Antibody Fv variants against a STAS/SEC14 domain-containing protein

The starting design was an antibody Fv set against the strands and loops of a STAS/SEC14 domain-containing protein from Alphaproteobacteria. All structures and binding outcomes here were predicted by computer, with a model scoring each interface, and none was measured.

Target: MSLHFQPIHLSDTERQILFVDGGVVAVLVRLSDAHGDEAGRWSLEAGFGRVGDPNPPTFESLDEAQAWIKGQIG

Starting design: VH: QVQLQQWGAGLLKPSETLSLTCAVYGGSFSGHVYSWIRQPPGKGLEWIGEITDKGYALYNPSLKSRVTMSVDTSKNQFSLKVSSVTAADTAVYFCARLTDDNWIPDVWGKGTTVTVSS VL: QSVLTQPPSASGTPGQRVSISCSGSSSNIEHVNVWWYQQLPGTAPKLLIFGNDERPSGVPDRFSGSKSGTSASLAISGLRSEDEADYYCAAEDIIQVMVVFGTGTKVTVL

Co-folded model of the target and the binder:
Amino acid sequence: MSLHFQPIHLSDTERQILFVDGGVVAVLVRLSDAHGDEAGRWSLEAGFGRVGDPNPPTFESLDEAQAWIKGQIG
Amino acid sequence: QVQLQQWGAGLLKPSETLSLTCAVYGGSFSGHVYSWIRQPPGKGLEWIGEITDKGYALYNPSLKSRVTMSVDTSKNQFSLKVSSVTAADTAVYFCARLTDDNWIPDVWGKGTTVTVSS
Amino acid sequence: QSVLTQPPSASGTPGQRVSISCSGSSSNIEHVNVWWYQQLPGTAPKLLIFGNDERPSGVPDRFSGSKSGTSASLAISGLRSEDEADYYCAAEDIIQVMVVFGTGTKVTVL
């Protein structure tokens, strides 16, 4: 299982696409200042395949997000 | 060699609920993601949604209010319900299993023709 | 309702090269991998290309894929009569959170 992030710039929002073996599994968005204390954290904007939760956490880093997503896949 | 077999009622009246079932043979049910895709007569493919073996589903937003998918792991089956059908729901309905690495529909059922009378 | 746009038809004579375009957007093709299906009359789709340009085992190398910007392309070189079928591109849409298919292209061998 090979995981990697690919950054994209869509509008003025920083996003990261997480791939597993060439498939899209998640889209993460960096939260803006409008999110108060969570500004600068990463949120699961979209999950595909095995990735999904009604109430996903926010993440302090992409490493933390990757670990959470890896658990969702496994 | 994994195979999918599908069944369900093929002729419905408007307002009825479409119910289709797909069974997995020749491989494990667990650890995989499954999907339903439909094709109206003479037209292209439309993704309905996908569901994990644990029952977490992702639906086409335009259909989400009328669609429910479910799994029955004890029978190696997954199912589709579409409520309040109209003639626009007339199509061949396919079940599929996604690839392990990148979650792309790869193993397909043969399709079930569903006709909703006008 | 999000759809990837393909020409409705394409044709060639045996041995020729046929190309099929697939036009998407920044919410799909620009940022995600594209895959392709071949659908023979009366049958379920068969996976033909994944990862933009990769072939599953058993798919001849005369089928090739590519992607640039918001568009993808399938090429069939050395066209053969058995290639007469409908072809669909597909991709995830990361804003709508769904799979989108192309409108489909009927390939005719003259």

H: and L: mark the binder's heavy and light chains, each numbered sequentially, and unprefixed residues are the target's.

The heavy chain covered the target loop at Gly49 and Arg50, where H:Gly31 and H:Glu50 made hydrogen bonds and H:Val33, H:Thr52 and H:Trp103 supplied packing. H:Leu58 rested on Phe48, and H:Asp101 lay near the like-charged Asp21. The light chain lay across a hydrophobic surface including Ile8, Leu10, Ile17, Val24 and Phe48.

Trial 1 paired H:V33Y with L:E92L. The valine had packed against Gly49 and Arg50, the glutamate against Val24 and Phe48. The variant scored below the start. It had no reliable pose, so crowding by the larger tyrosine was only one possible cause.

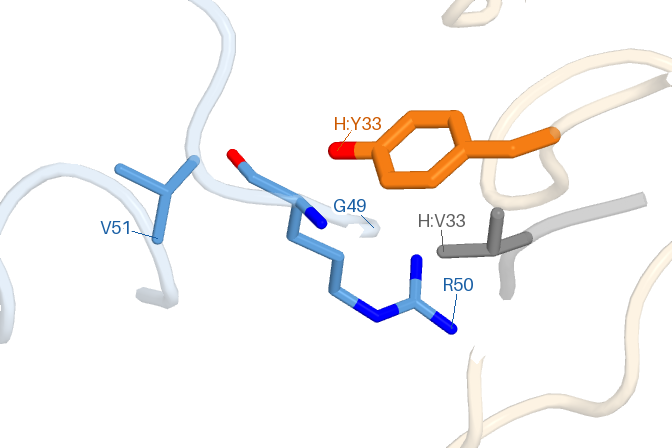
H:V33Y beside target Gly49, Arg50 and Val51, with the old side chain gray, the new one orange and target residues blue. In every panel, a dashed line is a polar contact in that particular model; the description keeps to bonds found in a majority of the models.

Trial 2 made L:H31Y in CDR-L1, where histidine lay against Ile8 and Ile17. By the model this variant was more likely to bind, and it became the best design so far. Tyrosine kept both contacts and added a hydrogen bond to the His9 backbone, probably because its hydroxyl reached farther while its ring still covered the isoleucines.

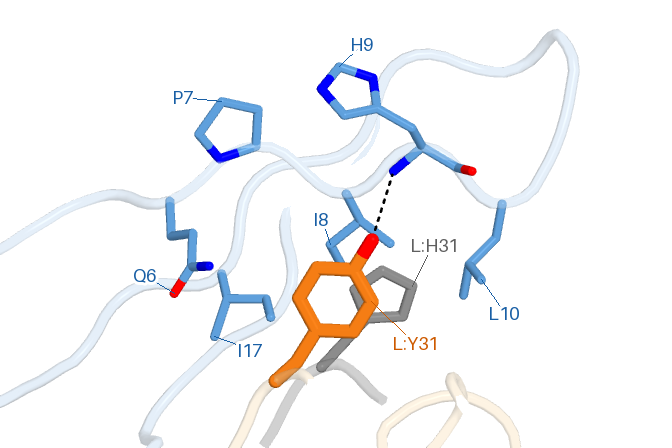
L:H31Y with target Ile8, His9 and Ile17.

Trial 3 combined H:T52D, H:Y56I and L:Y31W. H:Thr52 now only grazed Gly49 and Arg50, H:Tyr56 rested on Gly52, Asp53 and Pro54, and L:Tyr31 held Ile8, His9 and Ile17. The result was far inferior by the score. No dependable structure emerged; losing either tyrosine's contacts could have contributed.

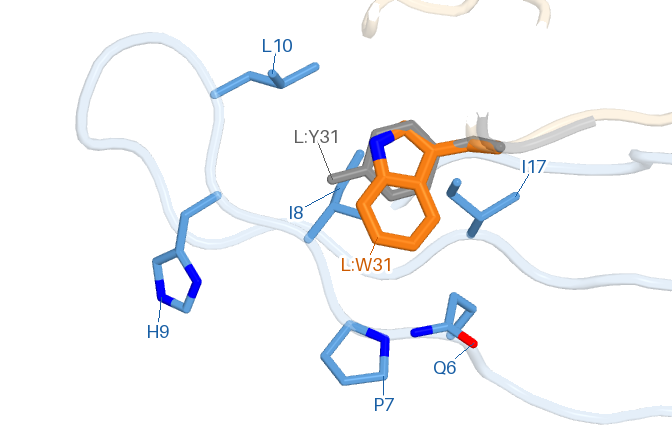
L:Y31W with target Ile8, His9 and Ile17.

Trial 4 tested H:V33S alone, replacing the CDR-H1 valine against Gly49 and Arg50. It scored far below the best design so far. The model could not place it with confidence, but the small, polar serine presumably gave up close nonpolar packing on that loop.

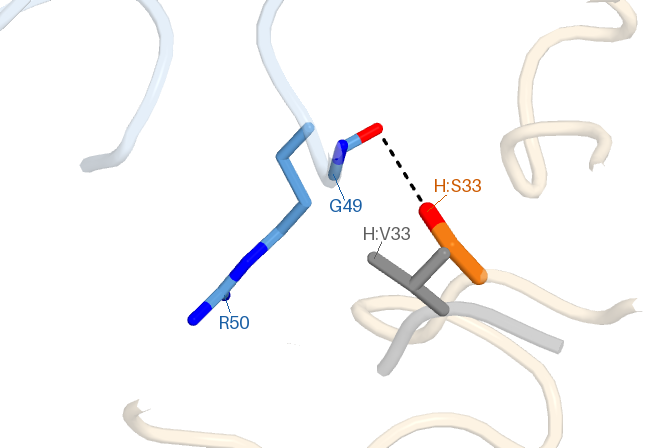
H:V33S next to target Gly49 and Arg50.

Trial 5 joined H:Y56F, at the ring lying along Gly52 to Pro54, with L:D93E, at an aspartate that just brushed Phe48. The model rated the pair less likely to bind. Without a trustworthy pose, the missing hydroxyl and the longer acid both remained possible causes.

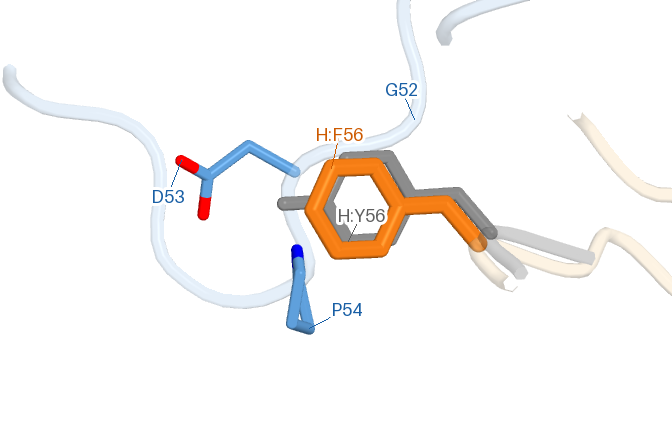
H:Y56F with target Gly52, Asp53 and Pro54.

Trial 6 changed the same CDR-H2 tyrosine by itself, with H:Y56L. By the score, leucine was far inferior. Its contacts were unresolved, but the single edit suggested that a branched aliphatic side chain could not replace tyrosine's flat, hydroxyl-bearing ring along this loop.

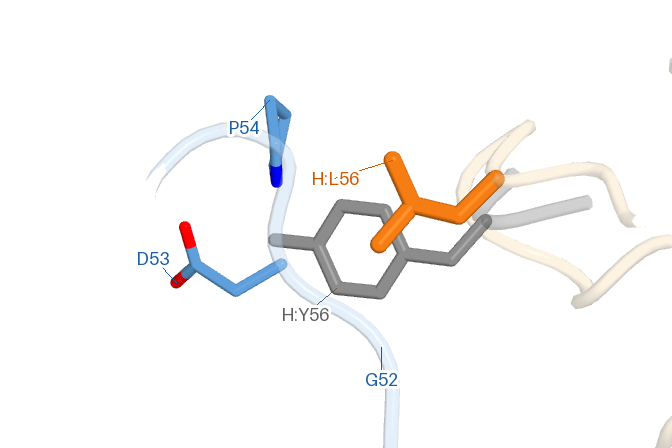
H:Y56L with target Gly52, Asp53 and Pro54.

Trial 7 made L:V32I and L:N33D. The valine had touched Val24, and the asparagine had hydrogen-bonded to the Gly22 backbone. Binding was predicted to be much less likely, and no clear pose was found. Aspartate lacks asparagine's hydrogen-bond donor and might have been repelled by Asp21, although isoleucine's extra bulk could also have mattered.

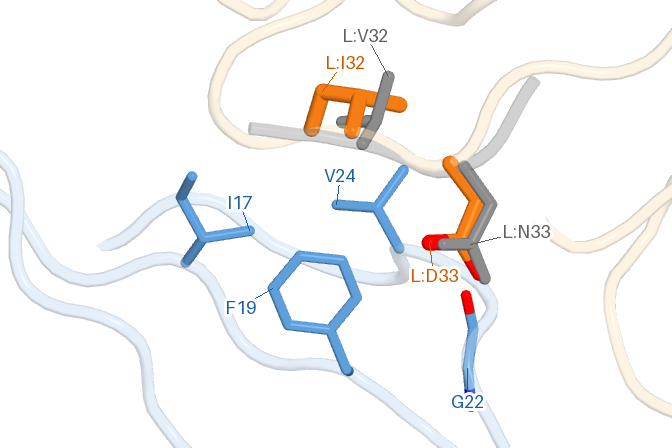
L:V32I and L:N33D among target Ile17, Phe19, Gly22 and Val24.

Trial 8 brought together H:Y56K, H:L58V and L:S26V. The tyrosine had covered Gly52 to Pro54, the leucine had leaned on Phe48, and the serine had scarcely reached Leu10. This set scored below the best design so far. Its geometry was uncertain, but removing the ring and shortening the leucine plausibly thinned the CDR-H2 packing.

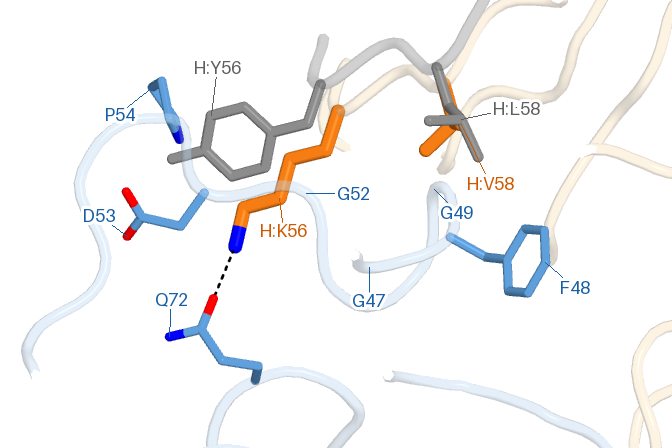
H:Y56K and H:L58V near target Phe48, Gly52, Asp53 and Pro54.

Trial 9 altered CDR-L3 with L:E92R, L:D93Y and L:V97I. The glutamate had packed against Val24 and Phe48, the aspartate had skimmed Phe48, and the valine had met Ala46. The variant proved far inferior by the score and lacked a settled pose. Three larger side chains, one reversing a charge, may have fitted this hydrophobic patch poorly.

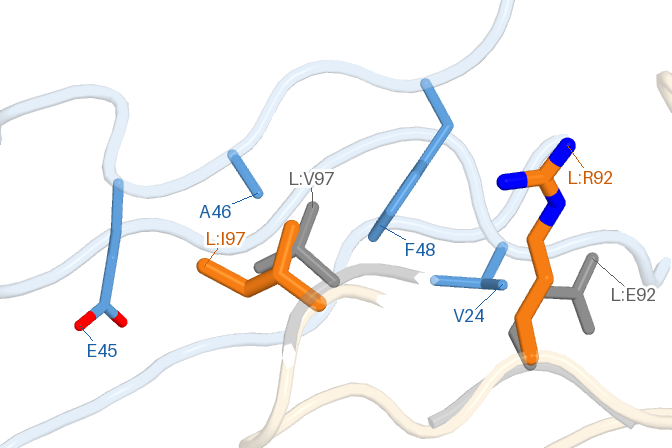
L:V97I and L:E92R with target Val24, Glu45, Ala46 and Phe48.

Trial 10 paired H:K54R with L:N33F. The lysine had sat near the similarly positive Arg50, and the asparagine had bonded to the Gly22 backbone. By the model, the pair was less likely to bind. New contacts could not be assigned. Phenylalanine's side chain cannot make that hydrogen bond, a possible cost, but neither edit was isolated.

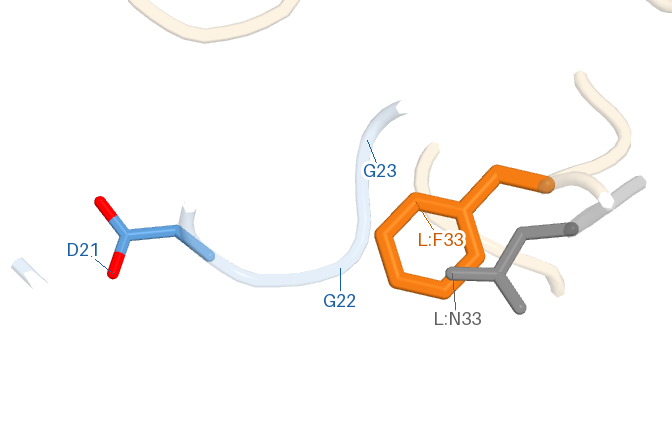
L:N33F beside target Asp21, Gly22 and Gly23.

Trial 11 combined L:N33V, L:D93I and L:V97M, at residues that had respectively bonded to Gly22, grazed Phe48 and packed against Ala46. It scored far below the best design so far, with no reliable placement. Losing the asparagine's hydrogen bond was again a candidate reason, alongside the two CDR-L3 changes.

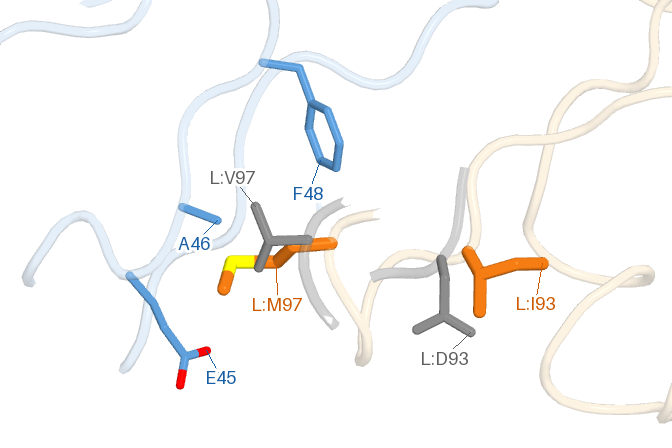
L:V97M and L:D93I with target Glu45, Ala46 and Phe48.

Trial 12 made L:D93F alone, where aspartate had only marginal contact with Phe48. Phenylalanine was inferior by the score. The pose was uncertain, and so slight an original contact did not explain the drop.

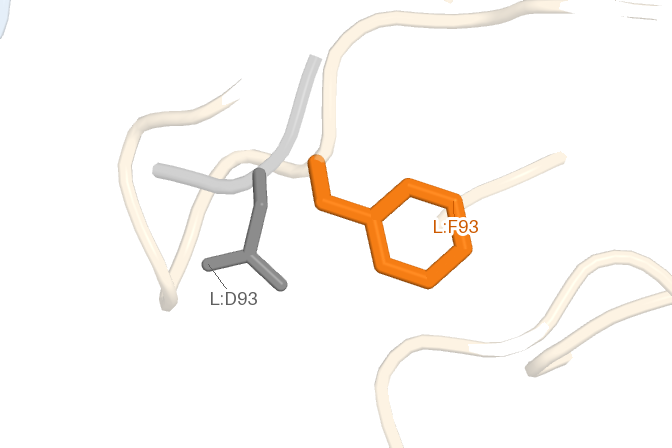
L:D93F, with no target residue near enough to be drawn.

Trial 13 made H:T52N and H:K54R in CDR-H2. The threonine had lightly touched Gly49 and Arg50, and the lysine had lain near Arg50. The variant scored far above the best design so far and took its place. H:Asn52 hydrogen-bonded to the Gly52 backbone, and H:Arg54 to the backbones of Arg50 and Gly52. These bonds probably outweighed the remaining repulsion from Arg50, though neither edit could be credited alone. The pose also shifted: H:Tyr56 left Pro54 to pack against and hydrogen-bond with Gly47, L:Tyr31 exchanged Ile17 for Phe19, and H:Trp103 lost Val20.

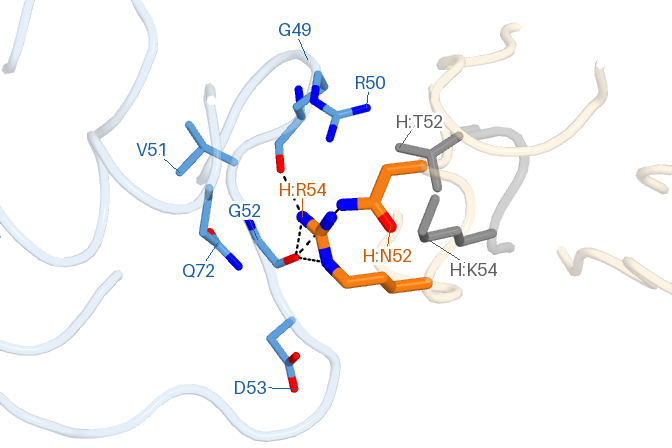
H:K54R and H:T52N along target Gly49, Arg50, Val51 and Gly52.

Trial 14 applied H:R54Y and H:L58W, replacing the arginine bonded to Arg50 and Gly52 and the leucine on Phe48. The model judged binding much less likely and offered no firm pose. Tyrosine probably could not reproduce arginine's backbone bonds, and tryptophan may have crowded Phe48.

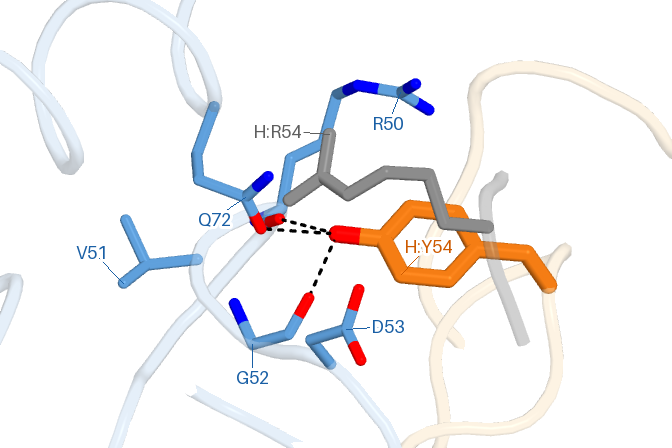
H:R54Y near target Arg50, Val51, Gly52 and Asp53.

Trial 15 combined H:D101R and H:W103N in CDR-H3 with L:E92Q. The aspartate had no consistent target contact, and the tryptophan had packed against Val25, Gly49, Arg50 and Ile73. The glutamate had touched Gly23, Val24 and Phe48 and bonded to the Val24 backbone. This variant was superior by the score and was kept.

H:Arg101 formed a salt bridge with Asp21 and lay against Met1, Val20 and Ile73. H:Asn103 traded the tryptophan's packing for a hydrogen bond to the Val24 backbone, while L:Gln92 retained the Val24 and Phe48 contacts. Elsewhere, H:Asn52 added a bond to the Gly49 backbone and packing on Arg50, and H:Asp53 gained a salt bridge with Arg50. H:Gly31 lost its bond to Arg50, and H:Tyr56 left Gly47. A better charge match with Asp21 was a plausible reason for the gain, but the three edits were not separated.

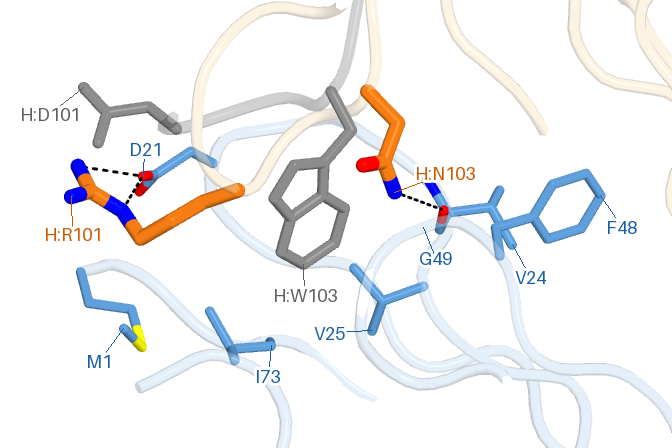
H:W103N and H:D101R with target Met1, Asp21, Val24, Val25 and Ile73.

The design from trial 15 was the best overall. It carried L:H31Y, H:T52N, H:K54R, H:D101R, H:W103N and L:E92Q, scored far above the start, and had a confidently predicted interface.

Final design: VH: QVQLQQWGAGLLKPSETLSLTCAVYGGSFSGHVYSWIRQPPGKGLEWIGEINDRGYALYNPSLKSRVTMSVDTSKNQFSLKVSSVTAADTAVYFCARLTDRNNIPDVWGKGTTVTVSS VL: QSVLTQPPSASGTPGQRVSISCSGSSSNIEYVNVWWYQQLPGTAPKLLIFGNDERPSGVPDRFSGSKSGTSASLAISGLRSEDEADYYCAAQDIIQVMVVFGTGTKVTVL

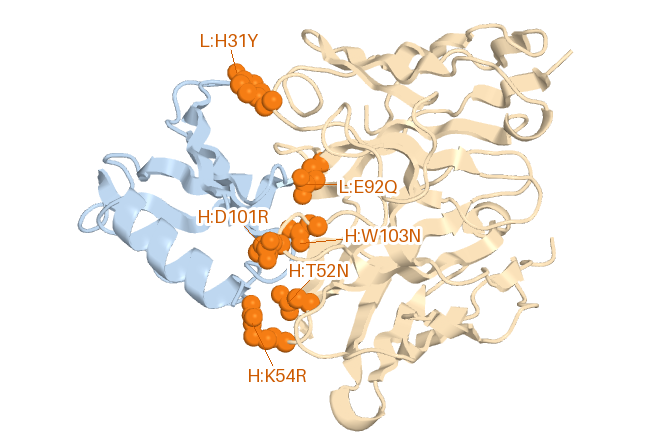
The whole final complex, with the target pale blue, the binder pale orange and side chains that differ from the start as orange spheres.

Against this target, the predictions favored hydrogen bonds to exposed backbone, flanked by hydrophobic packing. The loop from Gly49 to Pro54 took polar partners at H:Glu50, H:Asn52 and H:Arg54, an acid at H:Asp53 for Arg50, compact nonpolar packing at H:Val33, and a tyrosine ring at H:Tyr56. The stretch from Asp21 to Val24 took a positive charge at H:Arg101 and neutral amides at H:Asn102, H:Asn103, L:Asn33 and L:Gln92. The hydrophobic surface was covered by L:Tyr31, preferred over histidine, and by the aliphatic H:Leu58, L:Val32, L:Ile94, L:Ile95 and L:Val97.

Single edits argued against serine in place of H:Val33, leucine in place of H:Tyr56 and phenylalanine in place of L:Asp93. Every variant replacing L:Asn33, H:Leu58 or L:Val97 also scored lower, though always alongside other edits, so the predictions favored keeping those residues with less certainty.